# Nanobody variants against a Streptomyces acyl carrier protein

The target is an acyl carrier protein from Streptomyces.

Target sequence: MFDEMRSQMSQTPGTENGADRIPELWAEVLGAGSDPNLGFLENGGDSFRALTLSTRIHEETGVEIDFLDILESENVHALRDLLRSAADSS

Starting nanobody, numbered sequentially along the chain: EVQLLESGGGEVQPGGSLRLSCAASGFIVSTEYLSWYRQAPGKQREWVSTIFPSGSARYAESVKGRFTISRDNAKNTLYLQMSSLRAEDTAVYYCAALVYLRSSGIWSDYWGQGTLVTVKP

In silico complex, binder last:
Amino acid sequence: MFDEMRSQMSQTPGTENGADRIPELWAEVLGAGSDPNLGFLENGGDSFRALTLSTRIHEETGVEIDFLDILESENVHALRDLLRSAADSS
Amino acid sequence: EVQLLESGGGEVQPGGSLRLSCAASGFIVSTEYLSWYRQAPGKQREWVSTIFPSGSARYAESVKGRFTISRDNAKNTLYLQMSSLRAEDTAVYYCAALVYLRSSGIWSDYWGQGTLVTVKP
Repeated sequence: MFDEMRSQMSQTPGTENGADRIPELWAEVLGAGSDPNLGFLENGGDSFRALTLSTRIHEETGVEIDFLDILESENVHALRDLLRSAADSS
Repeated sequence: EVQLLESGGGEVQPGGSLRLSCAASGFIVSTEYLSWYRQAPGKQREWVSTIFPSGSARYAESVKGRFTISRDNAKNTLYLQMSSLRAEDTAVYYCAALVYLRSSGIWSDYWGQGTLVTVKP
């Protein structure tokens, strides 16, 4: 169980590797039962969890994403797109 | 000095309606994130609805189609119109605001004291 998670962390980054992490980080913050087609708030998110996710994304990718944009995210794809957009601007 | 004051709670029969109000002071409601939460006895606090600065509103699945969040900028007040009320809607309802504090450069959460809604079985 925990060993599987460690082996996944050795993946080679590419132009979209940060975006590939988004579903896992989303589920980490909102819970494994979160629905990827529902928004951050609809999945029980709040300002604290949005800030936590922003921090986790920055730790994993180096990209800063405004936690308010996370709070407003309508699904996991919207957050992926947001990360791609933010990464291109940095 | 940011303050939120809820009112409008009370007892109602199933299928009934109530409108909750949250009077805000110390900030302007039109520019912030405003939410309603609720906490039933013995349960964790749960998100009900949020109105964004844009005016867009989002709702928990359990209340969608029955509850409407709105704000009145002239009165600096947030509302929750509740209809088709059910026993499971019984809870203390809290308004909350996520406010940008320019002096410290951070966003901060503020909460009201809560107002009790009881839907009689």

All structures and effects on binding described here are computed predictions, not laboratory measurements.

## Variant 1: Y33→T/R58→H

If Y33→T/R58→H is introduced, the predicted verdict for binding is severe impairment. In the starting design, the binder's Y33, in CDR1, rests against target L68, L71 and E72 and hydrogen-bonds to E72. Its R58, in CDR2, forms a salt bridge with target E42 and hydrogen-bonds to the backbone of target L71, E72 and S73.

The variant has no reliable placement on the target. Both replacements are shorter, and histidine is mostly uncharged, so either could be responsible. The starting design remains the incumbent, meaning the best design so far and the base for the next edit.

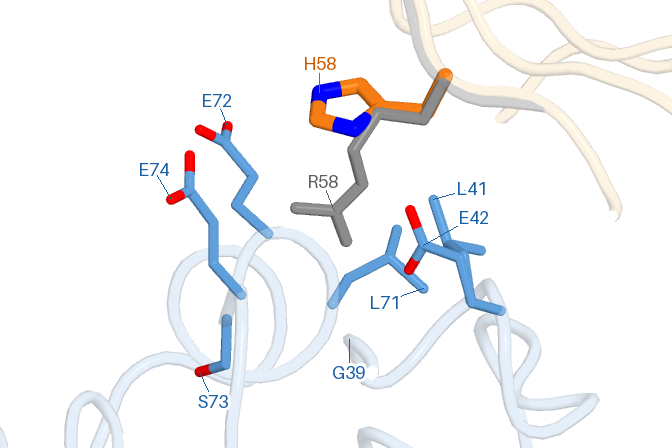
R58→H laid onto the earlier pose, with the old side chain in gray, the new one in orange and target residues, including E42, L71, E72 and S73, in blue. Here and below, any dashes link polar atoms that lie close in one sampled model; the description keeps to bonds found in a majority of the models.

## Variant 2: E32→Y/W107→Y

With E32→Y/W107→Y, predicted binding deteriorates sharply versus the incumbent. The binder's E32, in CDR1, has no lasting contact with the target, whereas W107, in CDR3, lies against the helical target residues F67 and L68. No dependable complex emerges after the edits. Tyrosine is smaller and more polar than tryptophan and may cover this hydrophobic patch less well, though the edit at 32 could also contribute.

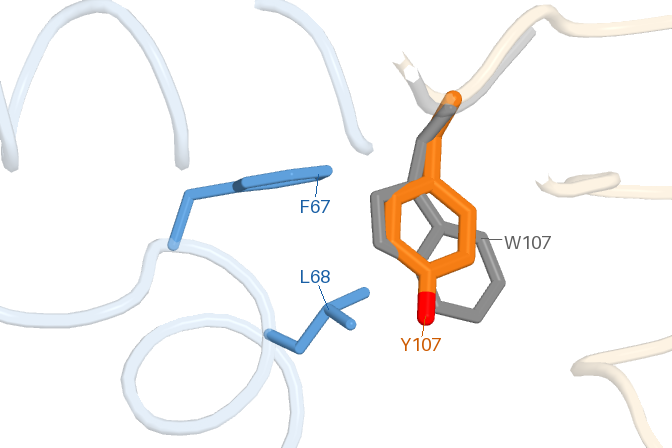
W107→Y laid onto the earlier pose, beside target F67 and L68.

## Variant 3: W107→L

W107→L alone is, by prediction, probably a much worse binder. Where tryptophan meets target F67 and L68 in the incumbent, the leucine variant cannot be placed with any certainty. Leucine is hydrophobic too, which suggests that this patch needs the reach and broad, flat face of the indole ring.

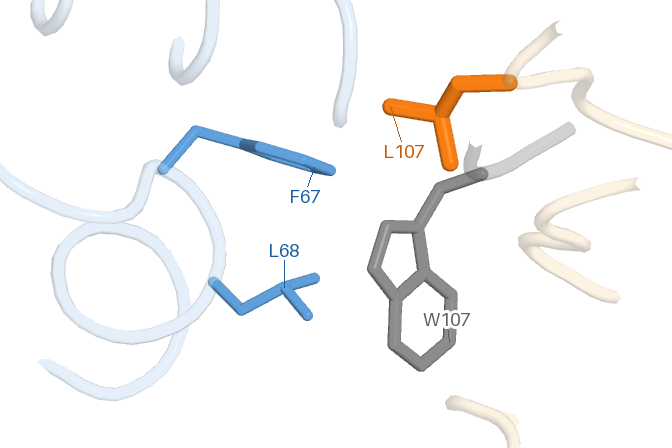
W107→L beside target F67 and L68.

## Variant 4: Y33→F/T50→V

The binder bearing Y33→F/T50→V falls far short of the incumbent in predicted binding. Each edit removes a hydroxyl while roughly preserving shape. Phenylalanine cannot make Y33's hydrogen bond to target E72, and valine puts a methyl in place of the hydroxyl of T50, a CDR2 residue touching target L41. The variant finds no convincing binding mode. The missing hydrogen bond is a plausible cause, but the pair does not isolate it.

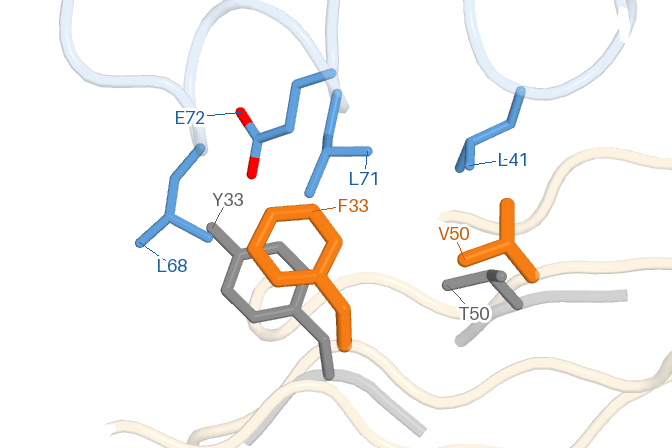
Y33→F/T50→V with target L41, L68, L71 and E72.

## Variant 5: L98→F

The L98→F edit seems to hurt modelled binding badly. The binder's L98, in CDR3, sits against target S47 and F67, and with phenylalanine there the pose becomes uncertain. An aromatic partner for F67 looks reasonable on paper, but a larger, rigid ring may not fit the space that leucine fills.

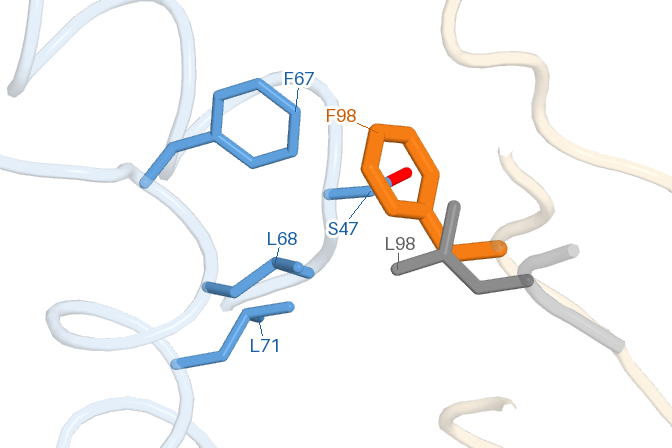
L98→F with target S47, F67, L68 and L71.

## Variant 6: S56→T

If S56→T is introduced, the predicted verdict for binding is improvement. Neither serine nor threonine at this CDR2 position touches the target consistently, so contacts do not explain the gain. Threonine keeps the hydroxyl and adds a methyl branch, which might steady the loop carrying F52 and R58. The edit is carried forward in the new incumbent.

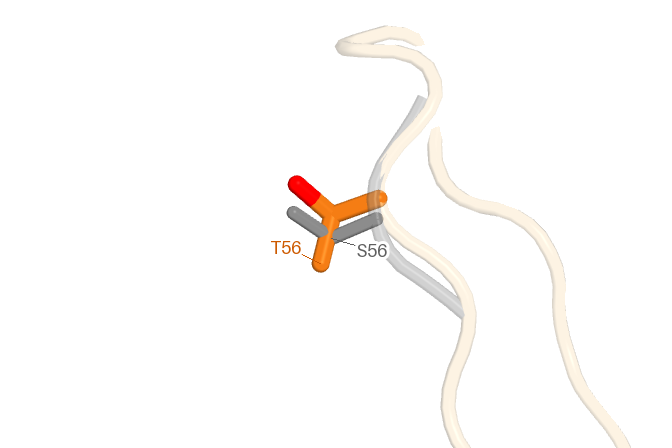
S56→T, with no target residue near enough to be drawn.

## Variant 7: Y59→H

With Y59→H, predicted binding holds about steady versus the incumbent. Tyrosine at this CDR2 position only grazes target E42, and histidine does the same, as suits a residue at the rim of the interface. Elsewhere, a salt bridge between binder R45 and target D46 disappears without evident net cost. The edit is not kept.

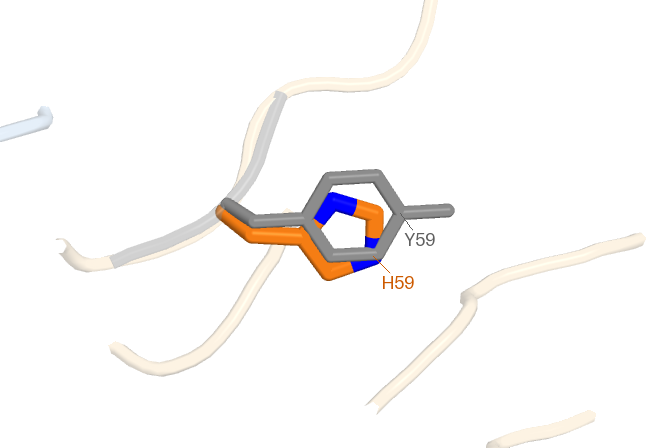
Y59→H, with no target residue close enough to show.

## Variant 8: R58→Q

The prediction marks R58→Q as probably a far weaker binder. In the incumbent, R58 pairs with target E42 and hydrogen-bonds to the backbone of target E72 and S73. With glutamine, no trustworthy pose remains. Glutamine can donate hydrogen bonds but is shorter and neutral, so this acidic part of the target appears to need arginine's charge, its reach, or both.

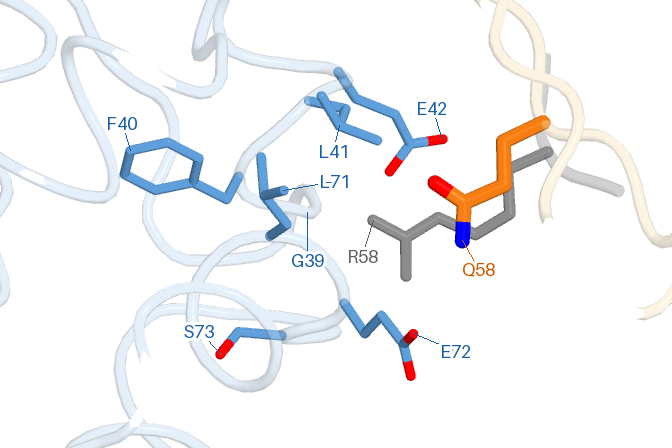
R58→Q among target residues including E42, L71, E72 and S73.

## Variant 9: T50→W/W107→L

The binder bearing T50→W/W107→L is predicted to underperform the incumbent by a wide margin. A bulky ring replaces the small T50 beside target L41, while the ring against target F67 and L68 is removed, and the binder's position is left unresolved. W107→L is already damaging alone in variant 3, so this says little about tryptophan at 50.

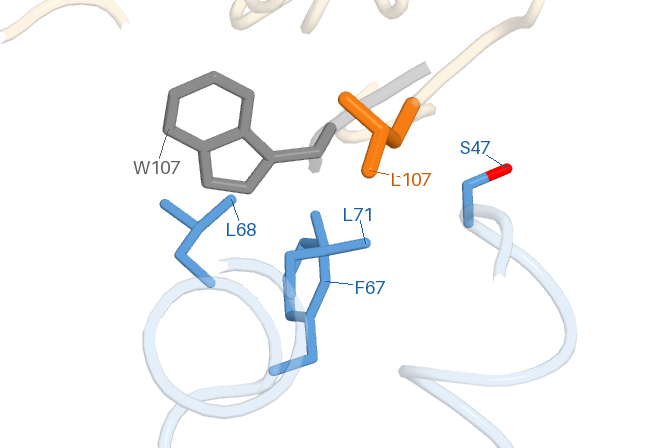
W107→L with target S47, F67, L68 and L71.

## Variant 10: R58→T/W107→Y

If R58→T/W107→Y is introduced, the computed verdict is a large loss of binding. Threonine cannot reproduce R58's salt bridge to target E42 and is probably too short to reach the backbone of E72 and S73. Tyrosine offers target F67 and L68 less surface than W107 does. The complex is not reliably defined, and the blame cannot be divided between the edits.

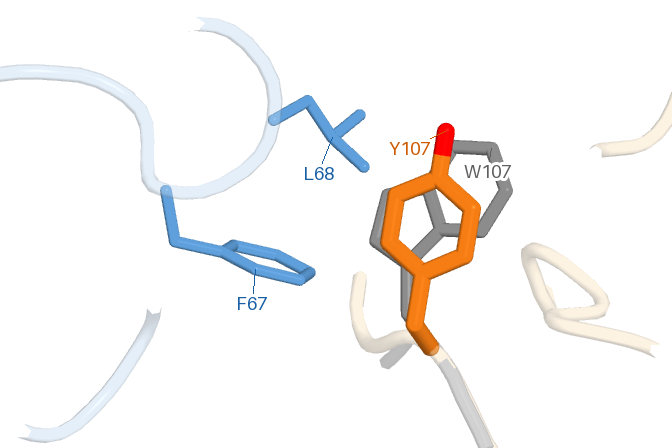
W107→Y superimposed on the earlier pose, next to target F67 and L68.

## Variant 11: R58→Y

With R58→Y, modelled binding deteriorates steeply versus the incumbent. Arginine's links to target E42 and the backbone of E72 and S73 give way to an uncertain placement. Tyrosine is long and can hydrogen-bond, yet it fails much as glutamine does. Together they suggest that what matters is the positively charged guanidinium group on a flexible stem.

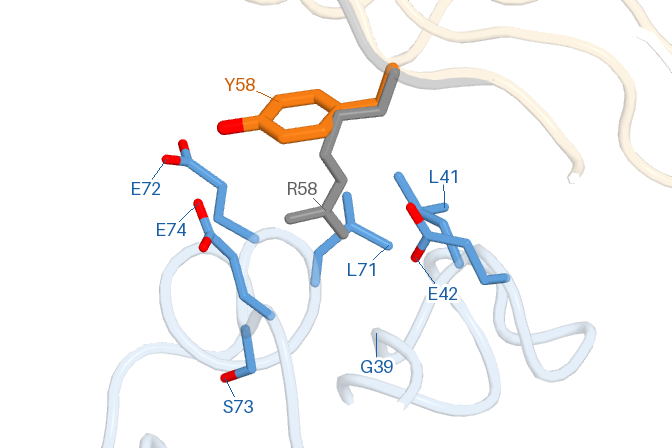
R58→Y laid onto the earlier pose, near target E42, E72, S73 and E74.

## Variant 12: F52→L/L98→K

F52→L/L98→K is, by prediction, probably a worse binder. In the incumbent, F52 in CDR2 lies against target L41 and E72, and L98 against target S47 and F67. The variant docks differently: L52 meets target E64 and F67, while K98 contacts target L51 and T52 and hydrogen-bonds to T52.

Losing the ring at 52, or putting a charge beside the nonpolar F67, could disfavor the original pose. The new contacts evidently do not compensate, and neither edit is kept.

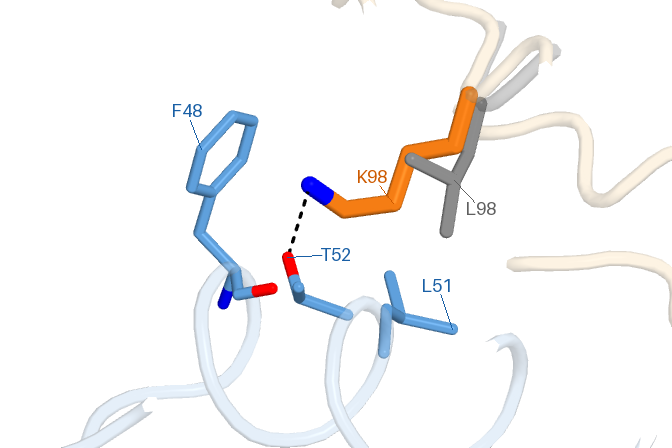
L98→K with the old binder laid onto the new pose, beside target F48, L51 and T52.

## Variant 13: I28→T/E32→G

The binder bearing I28→T/E32→G far outperforms the incumbent in predicted binding. Neither CDR1 position holds a steady contact with the target before or after, and the salt bridge from binder R45 to target D46 is lost, so the contacts do not account for the gain.

Glycine might let the loop present the neighboring Y33 more comfortably, and removing E32's negative charge might ease repulsion from an acidic target. Threonine at 28 could also suit the loop better than isoleucine. Neither edit can be credited alone, and both join S56→T in the new incumbent.

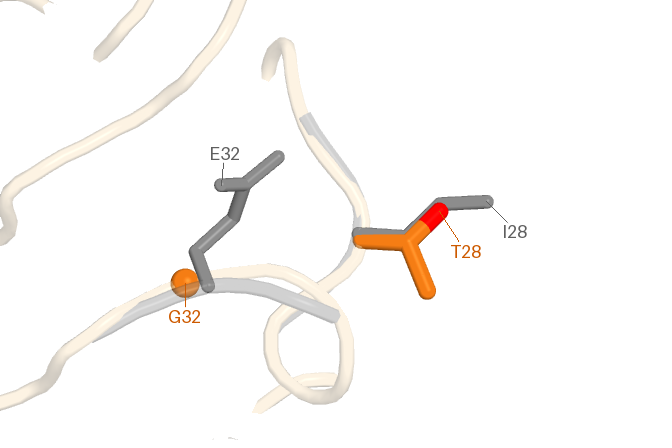
I28→T/E32→G, with no target residue near enough to be drawn.

## Variant 14: Y33→R/F52→P

The Y33→R/F52→P pair seems to hurt predicted binding severely. It removes the Y33 ring from target L68, L71 and E72 and the F52 ring from target L41 and E72, leaving no credible pose. Arginine could in principle pair with E72, but it is a poor substitute for a ring against leucines. Proline may also distort CDR2, so either edit could explain the result.

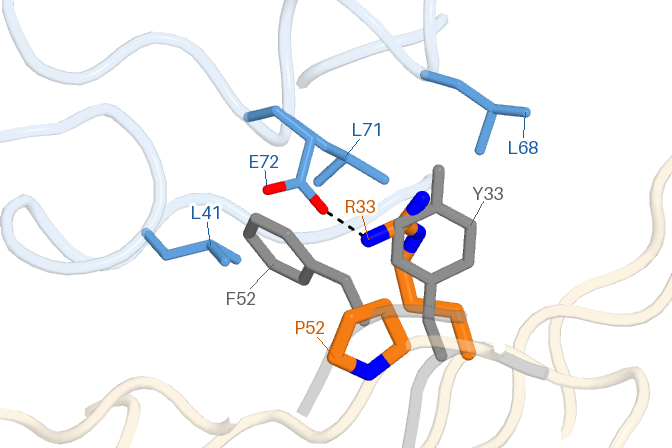
Y33→R/F52→P with target L41, L68, L71 and E72.

## Variant 15: R58→S/W107→V

If R58→S/W107→V is introduced, the expected verdict for binding is heavy impairment. Small side chains replace both R58, which engages target E42, E72 and S73, and W107, which covers target F67 and L68. The binder has no well-defined position, in keeping with the single edits at these sites. The edits carried forward do not make up for this double loss.

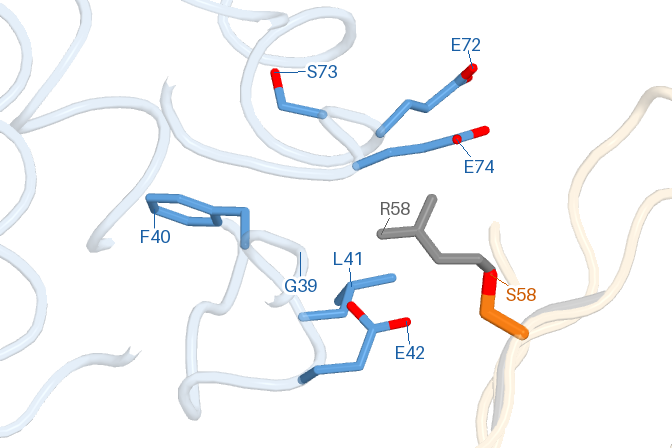
R58→S laid onto the earlier pose, near target L41, E42, E72 and S73.

## Variant 16: L98→Y

With L98→Y, computed binding drops far below that of the incumbent. L98 now has a steady contact only with target S47, yet tyrosine leaves the complex without a dependable arrangement. The result echoes L98→F and suggests limited room for a ring. A residue can touch little of the target and still be hard to replace.

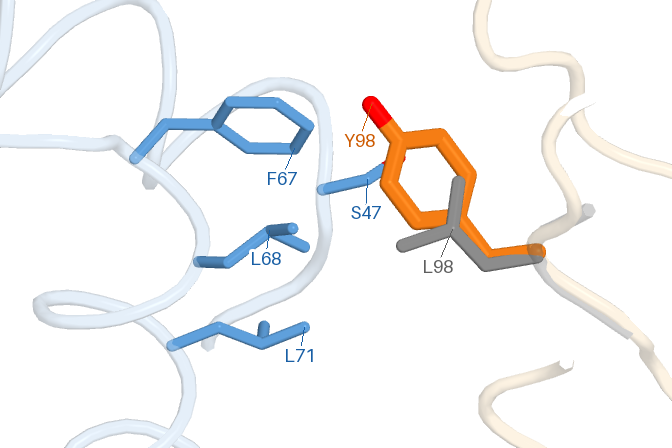
L98→Y laid onto the earlier pose, with target S47, F67, L68 and L71.

## Variant 17: Y33→V

The prediction marks Y33→V as probably a much worse binder. Tyrosine spans target L68, L71 and E72 and hydrogen-bonds to E72, whereas valine only brushes L68. Other binder residues pick up contacts: F52 meets target L71, and S54 and T56 hydrogen-bond to target E72. These do not rescue the variant, and the edit is dropped. This single edit shows that Y33 matters in its own right, probably by serving nonpolar and acidic neighbors at once.

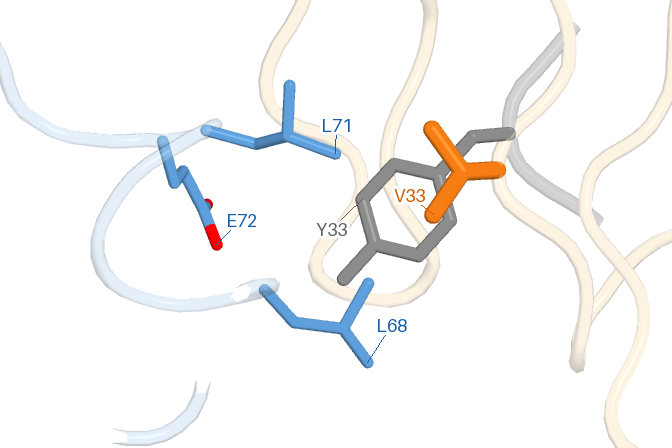
Y33→V with target L68, L71 and E72.

## The best design

The last incumbent carries I28→T/E32→G/S56→T. It is predicted to bind far better than the starting design, and its interface is modelled with confidence.

Final sequence: EVQLLESGGGEVQPGGSLRLSCAASGFTVSTGYLSWYRQAPGKQREWVSTIFPSGTARYAESVKGRFTISRDNAKNTLYLQMSSLRAEDTAVYYCAALVYLRSSGIWSDYWGQGTLVTVKP

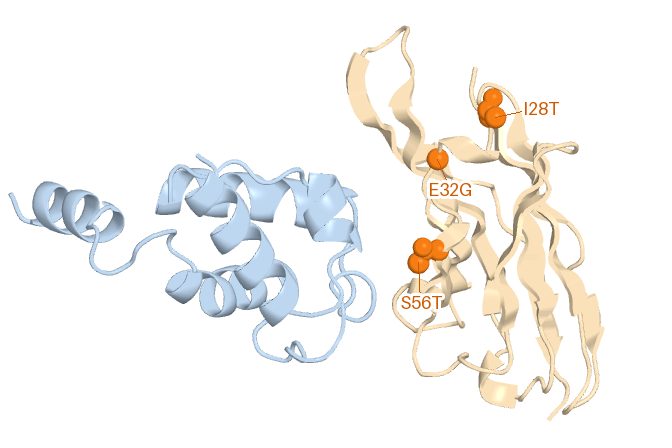
The whole final complex, with the target in pale blue, the binder in pale orange and the side chains that differ from the start as orange spheres.

## What this target wants from a binder

The predictions favor aromatic side chains against the target's helical patch of F67, L68 and L71. Binder position 107 does best with tryptophan, covering F67 and L68, and position 33 with tyrosine, which lies against both leucines and hydrogen-bonds to target E72. At 58 they favor arginine, which pairs with target E42 and reaches the backbone of E72 and S73. At 98, beside target S47, they prefer leucine to phenylalanine or tyrosine. Single edits support each of these preferences.

The rest of the modelled interface comes from the binder's framework W47 against target L41 and E42, its T50 against L41, its F52 against L41 and E72, and its D109 hydrogen-bonding to S47. Keeping these is prudent, though T50 and F52 are edited only in pairs, and W47 and D109 not at all.

The predictions argue against shrinking the side chains at 33 and 107, giving up the charge at 58, or putting a ring at 98. They favor leaving those contacts intact and adjusting the nearby loops, with threonine at 56 and the combination of threonine at 28 and glycine at 32.